# Reshaping an antibody interface on a Conexibacter XRE regulator

An arginine at the end of a helix, just past a pair of glutamates, is the landmark of this site on an XRE family transcriptional regulator from Conexibacter. The binder is an antibody Fv. All structures and binding outcomes here are computed, and none is measured.

Target sequence: MGTRTLDRRRLDSPHRNPLLERFGLAARRLREERGLTRDAVGVASGLSPVYIGNIERGEVNPTLLTQTRLATGLGIPLDALVAAAFGDDERDR

Starting Fv: VH: QVQLVESGGGSVQPGRSLRLSCEASGFTFGYQYDHWVRQPPGKGLEWVSSIISYDGKTAYADSVKGRFTISRDNARNSLYLQMNSLRLEDTAFYYCAKELLDVRKPGGYKYYWGQGTLVTVSS VL: QSVLTQPPSASGTPGQRVTISCSGSSSNIGAFAVYWYQQLPGTAPKLLIYRNDKRPSGVPDRFSGSRSGTSASLAISGLRSEDEADYYCAAQDLSIIYSTVFGTGTKVTVL

Backbone model:
């Protein structure tokens, strides 16, 4: 068994990418500020509540389409979700 | 800081129409989730309809589906309720309510109510 | 349309603690945060508690909220005559996305 290829298991490790952690924290903040559970966002987005939890904890790298579904479930456009996560650092640059 | 003022209430006979308006004063930044809530005199609160400012998605209570239409004019920052085929049971105070979400900062969520406008449906 | 169940009335003397229950289901209180509204006679409702247990600026700390399972509770400690009002709980409901379900309302009387 040689060198492992990149796969989803590496993205789920406890040593997660800081960008995924920032994105997940912003998504969780916006959900909680609106008083939504993960189940409620799941119904509106088509994502499972477990998978939403994985995103919020930075344990997965969501595709662009998954990020868009999550934003829909939060009732905002994707650019707003991205701005909530990265606006202080990236937009000012 | 944000004030909501409803208008367009009045007395009408069953089967007639009315159009309610809700004007917001005080400029707001953020995504808006707007609602109409009614209260028959001496009774409890009943949700009527909602609209999301971003994508225009709407929802309606079963009691008003097909008769009422919620809409927004984003340029005027106005919320409307077109009420057709009015019935005796539609008699109520009608309140607009507005949720504001400013995604740029924690605590950017606010919730406002108007003072209401009376709709009376009677023969 | 679903409704959250509250006792129709509650009463107390000045200084007492009054609690108001709010009973729902897994599709509403079980899935969404609970809000409480105070409605003084002849006025519009006013937000009293948001996100289960948070108070907006200007709401005294003698008002407190909680949520457990499919139920919620509002407590008013140190009851005052100005607390005489109708109180409503509210939550969203999974059956109609973007809806709000209100409680049946509780009239609080200060004896």
């Amino acid at each position: 068994m040689g060198t492992r290829t990149l796969d989803r298991r590496r993205l789920d490790s406890p040593h997660r990418n800081p960008l995924l952690e920032r994105f997940g924290l912003a998504a969780r903040r916006l959900r909680e500020e609106r008083g939504l559970t993960r189940d409620a966002v799941g119904v509106a987005s088509g994502l499972s509540p477990v998978y939403i939890g994985n995103i919020e904890r930075g344990e997965v790298n969501p595709t662009l389409l998954t990020q868009t579904r999550l934003a829909t479930g939060l009732g905002i456009p994707l650019d707003a979700l991205v701005a909530a996560a990265f606006g202080d650092d990236e937009r000012d640059r | 800081q944000v004030q909501l003022v409803e208008s367009g209430g009045g007395s009408v006979q069953p089967g007639r129409s009315l159009r309610l308006s809700c004007e917001a004063s005080g400029f707001t930044f953020g995504y808006q989730y707007d609602h109409w809530v009614r209260q028959p005199p001496g009774k409890g609160l009943e949700w009527v309809s909602s609209i999301i400012s971003y994508d225009g998605k709407t929802a309606y209570a079963d009691s008003v589906k097909g008769r009422f239409t919620i809409s927004r004019d984003n340029a005027r920052n106005s919320l409307y309720l077109q009420m057709n085929s009015l019935r005796l049971e539609d008699t109520a105070f009608y309140y607009c309510a507005k949720e504001l979400l400013d995604v740029r900062k924690p605590g950017g969520y606010k919730y406002y109510w108007g003072q209401g406008t009376l709709v009376t449906v009677s023969s | 349309q679903s409704v959250l169940t509250q006792p129709p009335s509650a009463s107390g003397t000045p200084g007492q603690r009054v609690t108001i229950s709010c009973s729902g289901s897994s599709s509403n209180i079980g899935a969404f945060a609970v809000y409480w509204y105070q409605q003084l006679p002849g006025t519009a409702p006013k937000l009293l508690i948001y996100r289960n247990d948070k108070r907006p600026s200007g709401v005294p700390d003698r008002f407190s909220g909680s949520r457990s399972g499919t139920s919620a509770s509002l407590a008013i400690s140190g009851l005052r005559s100005e607390d005489e009002a109708d109180y409503y709980c509210a939550a969203q409901d999974l059956s109609i996305i973007y809806s709000t379900v209100f409680g049946t309302g509780t009239k609080v009387t200060v004896l």

H: and L: mark the binder's heavy and light chains, each numbered sequentially rather than by an antibody scheme. Residues without a prefix belong to the target, whose landmark arginine is R34. The starting Fv is the first lead.

## 1. H:Y33→H

For binding to the target, H:Y33→H is predicted to be detrimental. In CDR-H1, the tyrosine rests against R34 and G75 and hydrogen-bonds to the G75 backbone. The histidine variant cannot be placed reliably, so no new contacts explain the loss. The tyrosine stays.

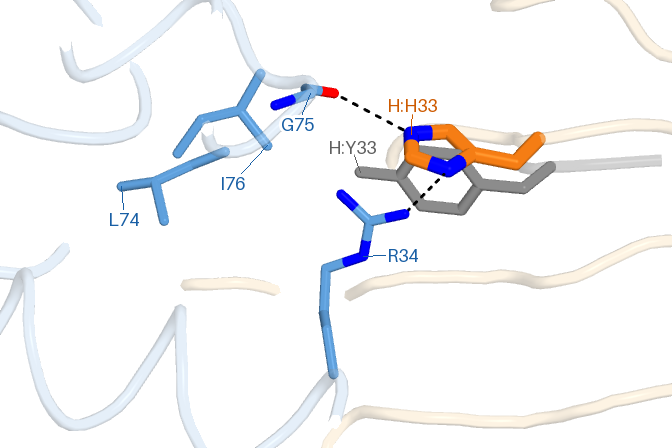
H:Y33→H near R34, L74, G75 and I76, with the old side chain gray, the new one orange and target residues blue. These views use one predicted model apiece and draw its polar contacts as dashes; the text goes by what most predictions agree on, which may be fewer bonds.

## 2. H:Y31→W

The H:Y31→W variant's affinity probably sinks below the current lead's. This CDR-H1 tyrosine covers a nonpolar patch formed by I76, P77 and A80. Tryptophan is chemically reasonable there, but the complex has no dependable pose and the cause remains open. The swap is dropped.

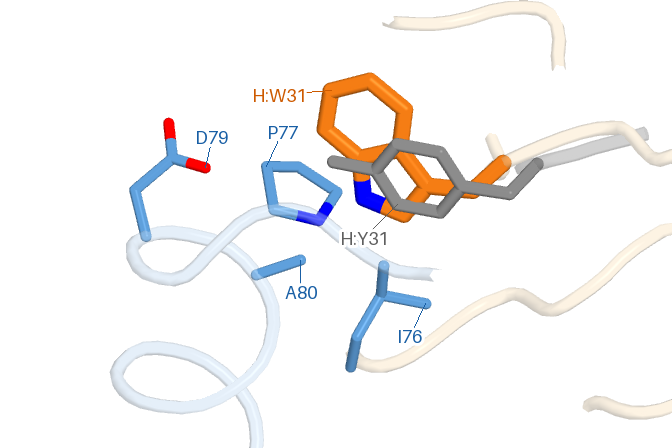
H:Y31→W beside I76, P77, D79 and A80.

## 3. H:G107→K

The predicted outcome of H:G107→K is a loss of binding. This CDR-H3 glycine hydrogen-bonds to E33 through its backbone. Lysine could in principle pair with that acid, yet no convincing pose emerges. The loop may need glycine's flexibility or small size, and the lead retains it.

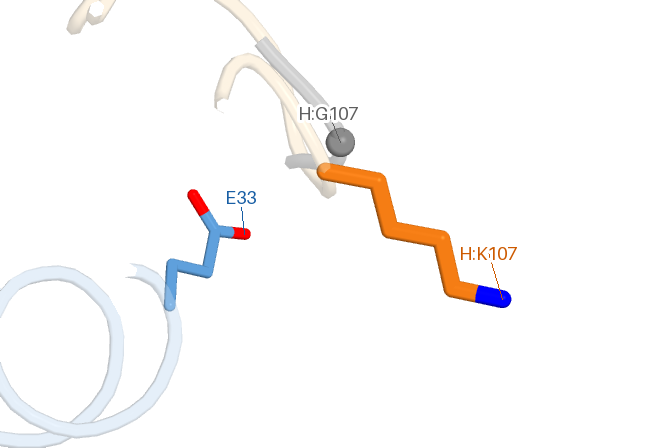
H:G107→K next to E33.

## 4. H:Y54→I/H:K57→Q/H:Y109→W

The modelled interface after H:Y54→I/H:K57→Q/H:Y109→W is plausibly less stable. In CDR-H2, H:Y54 lies against I76 and P77 while H:K57 grazes T72; in CDR-H3, H:Y109 brushes E33. The variant's placement is uncertain. Losing the flat ring over P77 could matter, but the swaps cannot be separated, and none is kept.

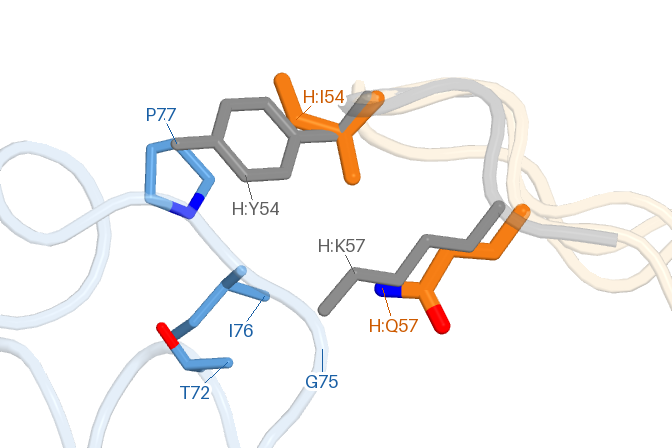
H:Y54→I/H:K57→Q with T72, G75, I76 and P77.

## 5. H:G107→L/L:I97→V

If you make H:G107→L/L:I97→V in this binder, predicted binding goes down. The swaps replace the glycine bonded to E33 and shorten the CDR-L3 isoleucine touching V43. No trustworthy pose results. A second setback at H:G107 fits a preference for glycine, though the valine may contribute. The lead is unchanged.

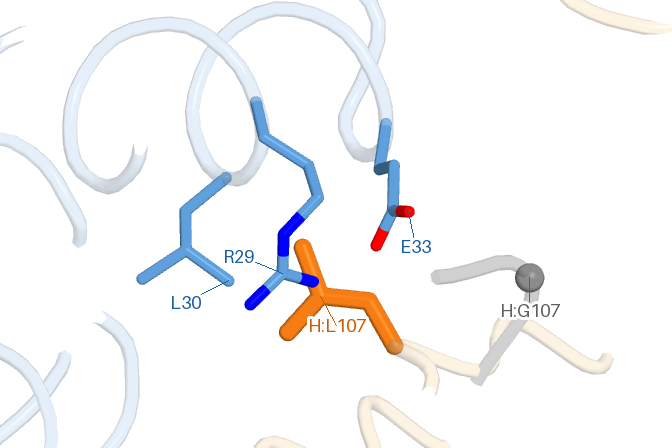
H:G107→L, laid onto the earlier design's pose, with R29, L30 and E33.

## 6. H:Y109→I/L:A31→S

For binding, H:Y109→I/L:A31→S is computed to be beneficial. Isoleucine settles against E33, which the tyrosine only skimmed. In CDR-L1, serine keeps a backbone hydrogen bond to T37, though the backbone-to-backbone pairing drops out in this model, as does H:L101's contact with R34. Closer CDR-H3 packing may explain the gain, but neither swap is tested alone. This design becomes the current lead.

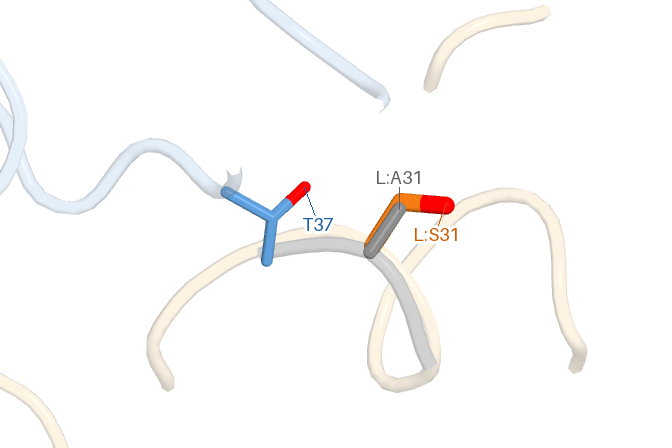
L:A31→S beside T37.

## 7. H:Y111→K

With H:Y111→K, predicted affinity probably falls below the current lead's. The CDR-H3 tyrosine only just reaches E33, and lysine makes no lasting target contact despite its complementary charge. H:L101 also loses L30, suggesting that the ring helps support the loop. The tyrosine is retained.

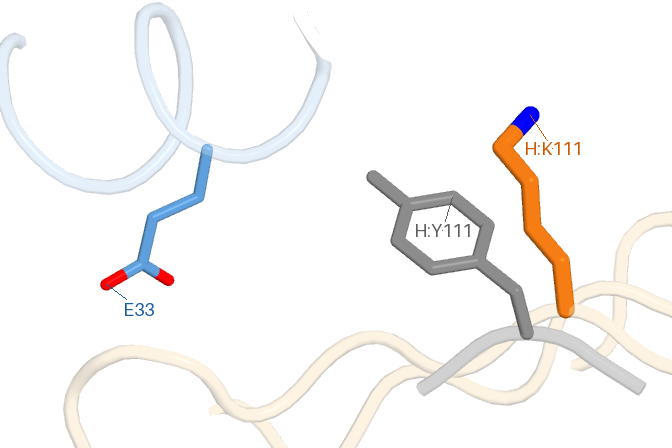
H:Y111→K near E33.

## 8. H:Y54→F

The outcome of H:Y54→F is a predicted gain in binding. Phenylalanine keeps I76 and P77 and also contacts G75. Nearby, H:I52 meets G75, and H:Y33 adds hydrogen bonds to R34 and the L74 backbone. The ring appears sufficient for this nonpolar loop, and removing its hydroxyl may let the neighbours settle differently. The swap joins the lead.

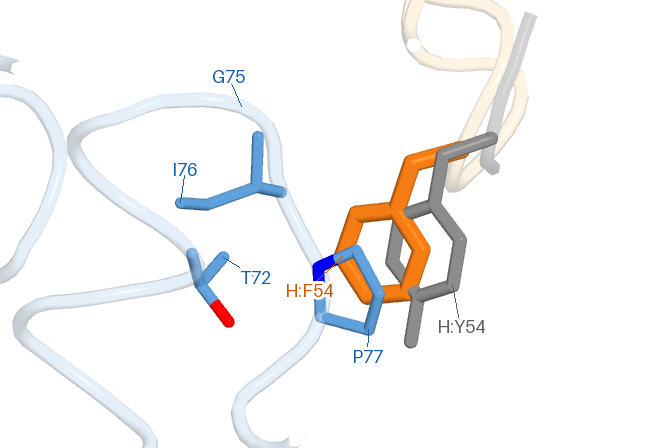
H:Y54→F with T72, G75, I76 and P77.

## 9. H:V103→L

The modelled interface after H:V103→L is plausibly far less stable. This CDR-H3 valine nestles among L30, I76 and A80 while its backbone hydrogen-bonds to R29. With leucine, no credible pose is found. Both residues are hydrophobic, so shape is the likely problem: the recess may not accept a longer, differently branched side chain. Valine stays.

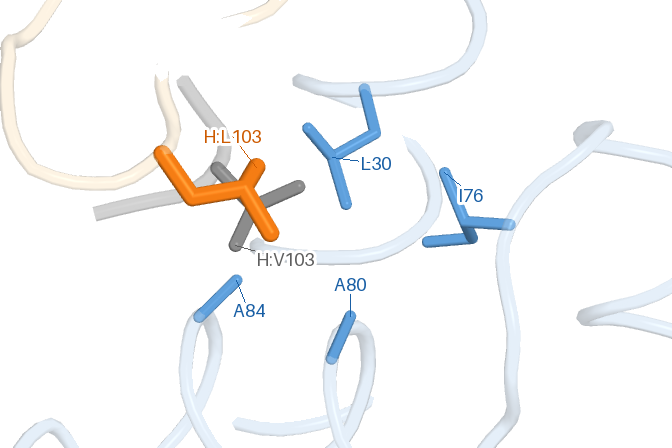
H:V103→L among L30, I76, A80 and A84.

## 10. H:D55→N/L:Q92→G/L:Y98→W

If you make H:D55→N/L:Q92→G/L:Y98→W, computed binding goes up. The CDR-H2 asparagine grazes T72, as aspartate did. In CDR-L3, glycine gives up faint contacts with R34 and L36, while tryptophan lies against A44 and G73, where tyrosine merely brushed A44. L:I97 shifts from V43 to A44, and L:R51 loses its packing with E32.

A broad indole suits a surface of such small residues, although the credit belongs to the set. All three swaps enter the lead.

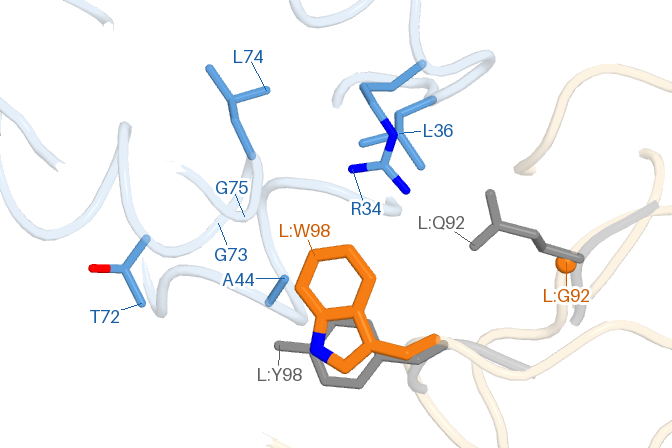
L:Y98→W/L:Q92→G with R34, L36, A44 and the T72–G75 stretch.

## 11. H:I109→K/L:I97→W

For binding, H:I109→K/L:I97→W is expected to be detrimental. H:I109 by now leans on R34, so lysine puts one positive charge beside another. Tryptophan adds A40 to the A44 contact, L:R51 regains E32 and L:W98 reaches G75. However, H:Y31 loses I76, and H:Y33 loses its bonds to R34 and L74. Repulsion is a plausible but unisolated cause. Neither swap is adopted.

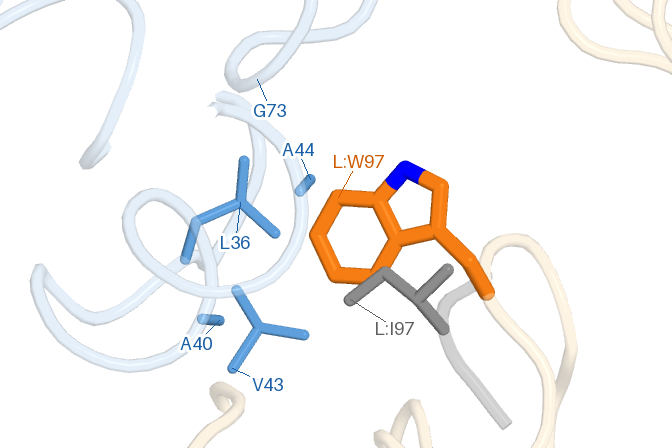
L:I97→W with L36, A40, V43, A44 and G73.

## 12. H:E99→D/H:G108→H

The H:E99→D/H:G108→H variant's modelled affinity probably drops below the current lead's. In CDR-H3, H:E99 forms a salt bridge with R34, whereas aspartate holds no stable contact, presumably because it is too short. Histidine only skims E33, like the glycine before it, and L:R51 loses G35. The missing bridge is the likeliest explanation. The lead stands.

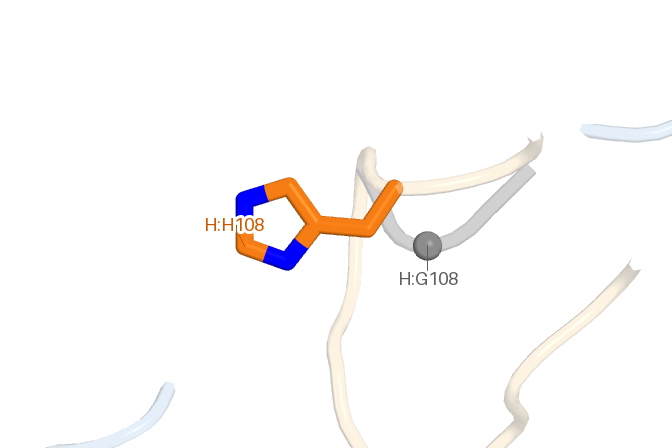
H:G108→H, with no target residue close enough to be drawn.

## 13. H:F54→Y/H:I109→M

The computed outcome of H:F54→Y/H:I109→M is no real change in binding. Tyrosine covers G75, I76 and P77 and adds a hydrogen bond to the I76 backbone, while methionine takes over the R34 contact. L:W98 gains L36 and G75, but H:Y31 loses I76 and H:Y33 loses its bonds to R34 and L74. These changes may cancel, so phenylalanine's earlier advantage could depend on its surroundings. The lead is kept.

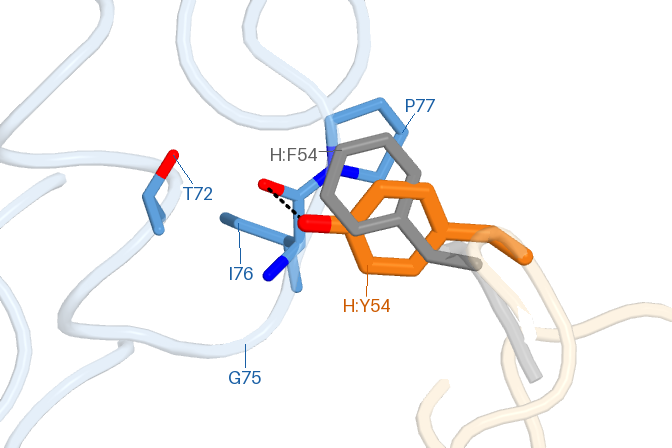
H:F54→Y with T72, G75, I76 and P77.

## 14. H:P106→N

The predicted interface after H:P106→N is plausibly as stable as before. The CDR-H3 proline rests on R29, while asparagine finds no persistent partner. H:G107 loses its bond to E33, but H:V103 reaches A84 and the H:R104 backbone bonds to R29. The loop seems able to compensate. The swap is not carried forward.

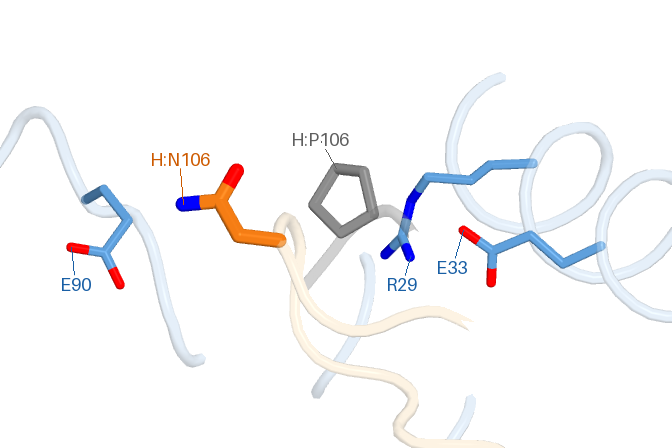
H:P106→N with R29, E33 and E90.

## 15. H:Y31→W/H:Y33→T

If you make H:Y31→W/H:Y33→T, predicted binding stays put. Tryptophan covers I76, P77 and A80 as tyrosine did. Threonine keeps a hydrogen bond to R34 but gives up the ring's packing and the bonds to the L74 and G75 backbone. H:F54 gains T72, H:V103 gains A84, and L:W98 trades A44 for G75.

Tryptophan's cost in design 2 evidently depends on context, though the contacts do not say why. Both tyrosines remain in the lead.

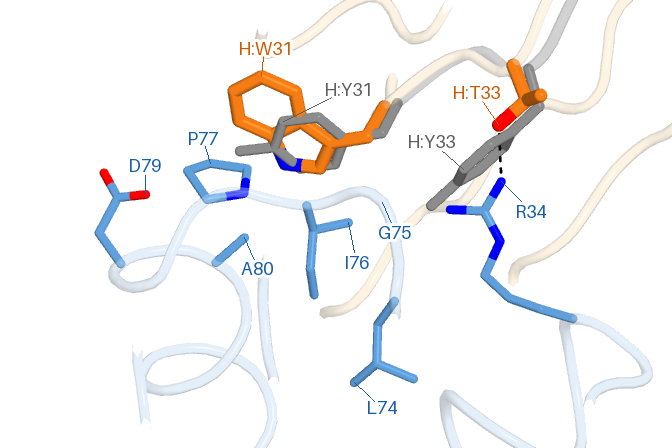
H:Y31→W/H:Y33→T with R34, L74–P77, D79 and A80.

## 16. H:Y33→Q

For binding, H:Y33→Q is modelled as neutral. Glutamine, like threonine, preserves only the hydrogen bond to R34, and L:W98 again moves from A44 to G75. In this lead, a polar partner for the arginine appears to be enough. Histidine was tried in the starting background, and its loss remains unexplained. The lead does not change.

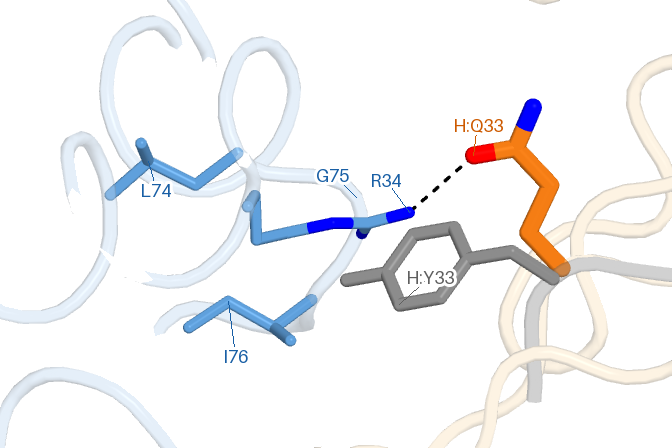
H:Y33→Q with R34, L74, G75 and I76.

## 17. L:D93→E

The L:D93→E variant's predicted affinity probably stays level with the current lead's. Neither acid holds a target contact from this CDR-L3 position. H:Y33 loses its bonds to R34 and L74, and H:V103 loses I76, without evident cost, so even that R34 hydrogen bond may be dispensable. Aspartate stays.

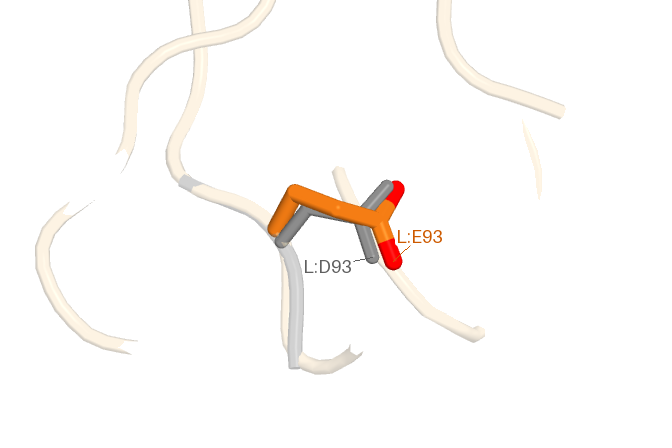
L:D93→E, with no target residue near enough to be drawn.

## What the target wants

The best overall is design 10, which carries H:Y54→F/H:D55→N/H:Y109→I/L:A31→S/L:Q92→G/L:Y98→W. It is predicted to bind far better than the starting Fv, with moderate confidence in the modelled interface.

Final Fv: VH: QVQLVESGGGSVQPGRSLRLSCEASGFTFGYQYDHWVRQPPGKGLEWVSSIISFNGKTAYADSVKGRFTISRDNARNSLYLQMNSLRLEDTAFYYCAKELLDVRKPGGIKYYWGQGTLVTVSS VL: QSVLTQPPSASGTPGQRVTISCSGSSSNIGSFAVYWYQQLPGTAPKLLIYRNDKRPSGVPDRFSGSRSGTSASLAISGLRSEDEADYYCAAGDLSIIWSTVFGTGTKVTVL

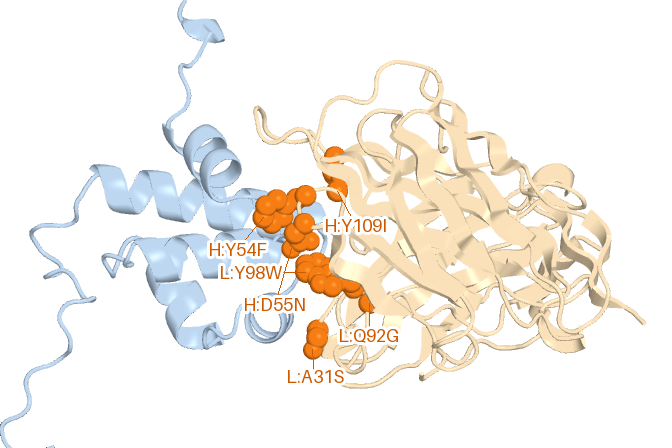
The whole final complex, with the target pale blue, the binder pale orange and side chains that differ from the start as orange spheres.

The predictions favor a compact valine at H:103 among L30, I76 and A80, with H:L101 alongside. They favor aromatic cover over G75–A80 from H:Y31 and H:F54. Around R34, they favor a glutamate at H:99, long enough for a salt bridge, and an uncharged, hydrophobic side chain at H:109. H:33 accepts tyrosine, glutamine or threonine in the improved background, and H:107 does best as glycine.

On the light chain, the favored arrangement has the backbones of L:S31 and L:A33 paired with T37 and G35. Nonpolar L:F32, L:L94, L:I97 and L:W98 cover L36, A40, V43, A44 and G73, though none of these positions is tested alone.

Above all, the predictions argue against lengthening H:V103 to leucine. They also disfavor lysine at H:107 or H:111, even with E33 nearby, and, on evidence from paired swaps, shortening H:E99 or placing a positive charge beside R34.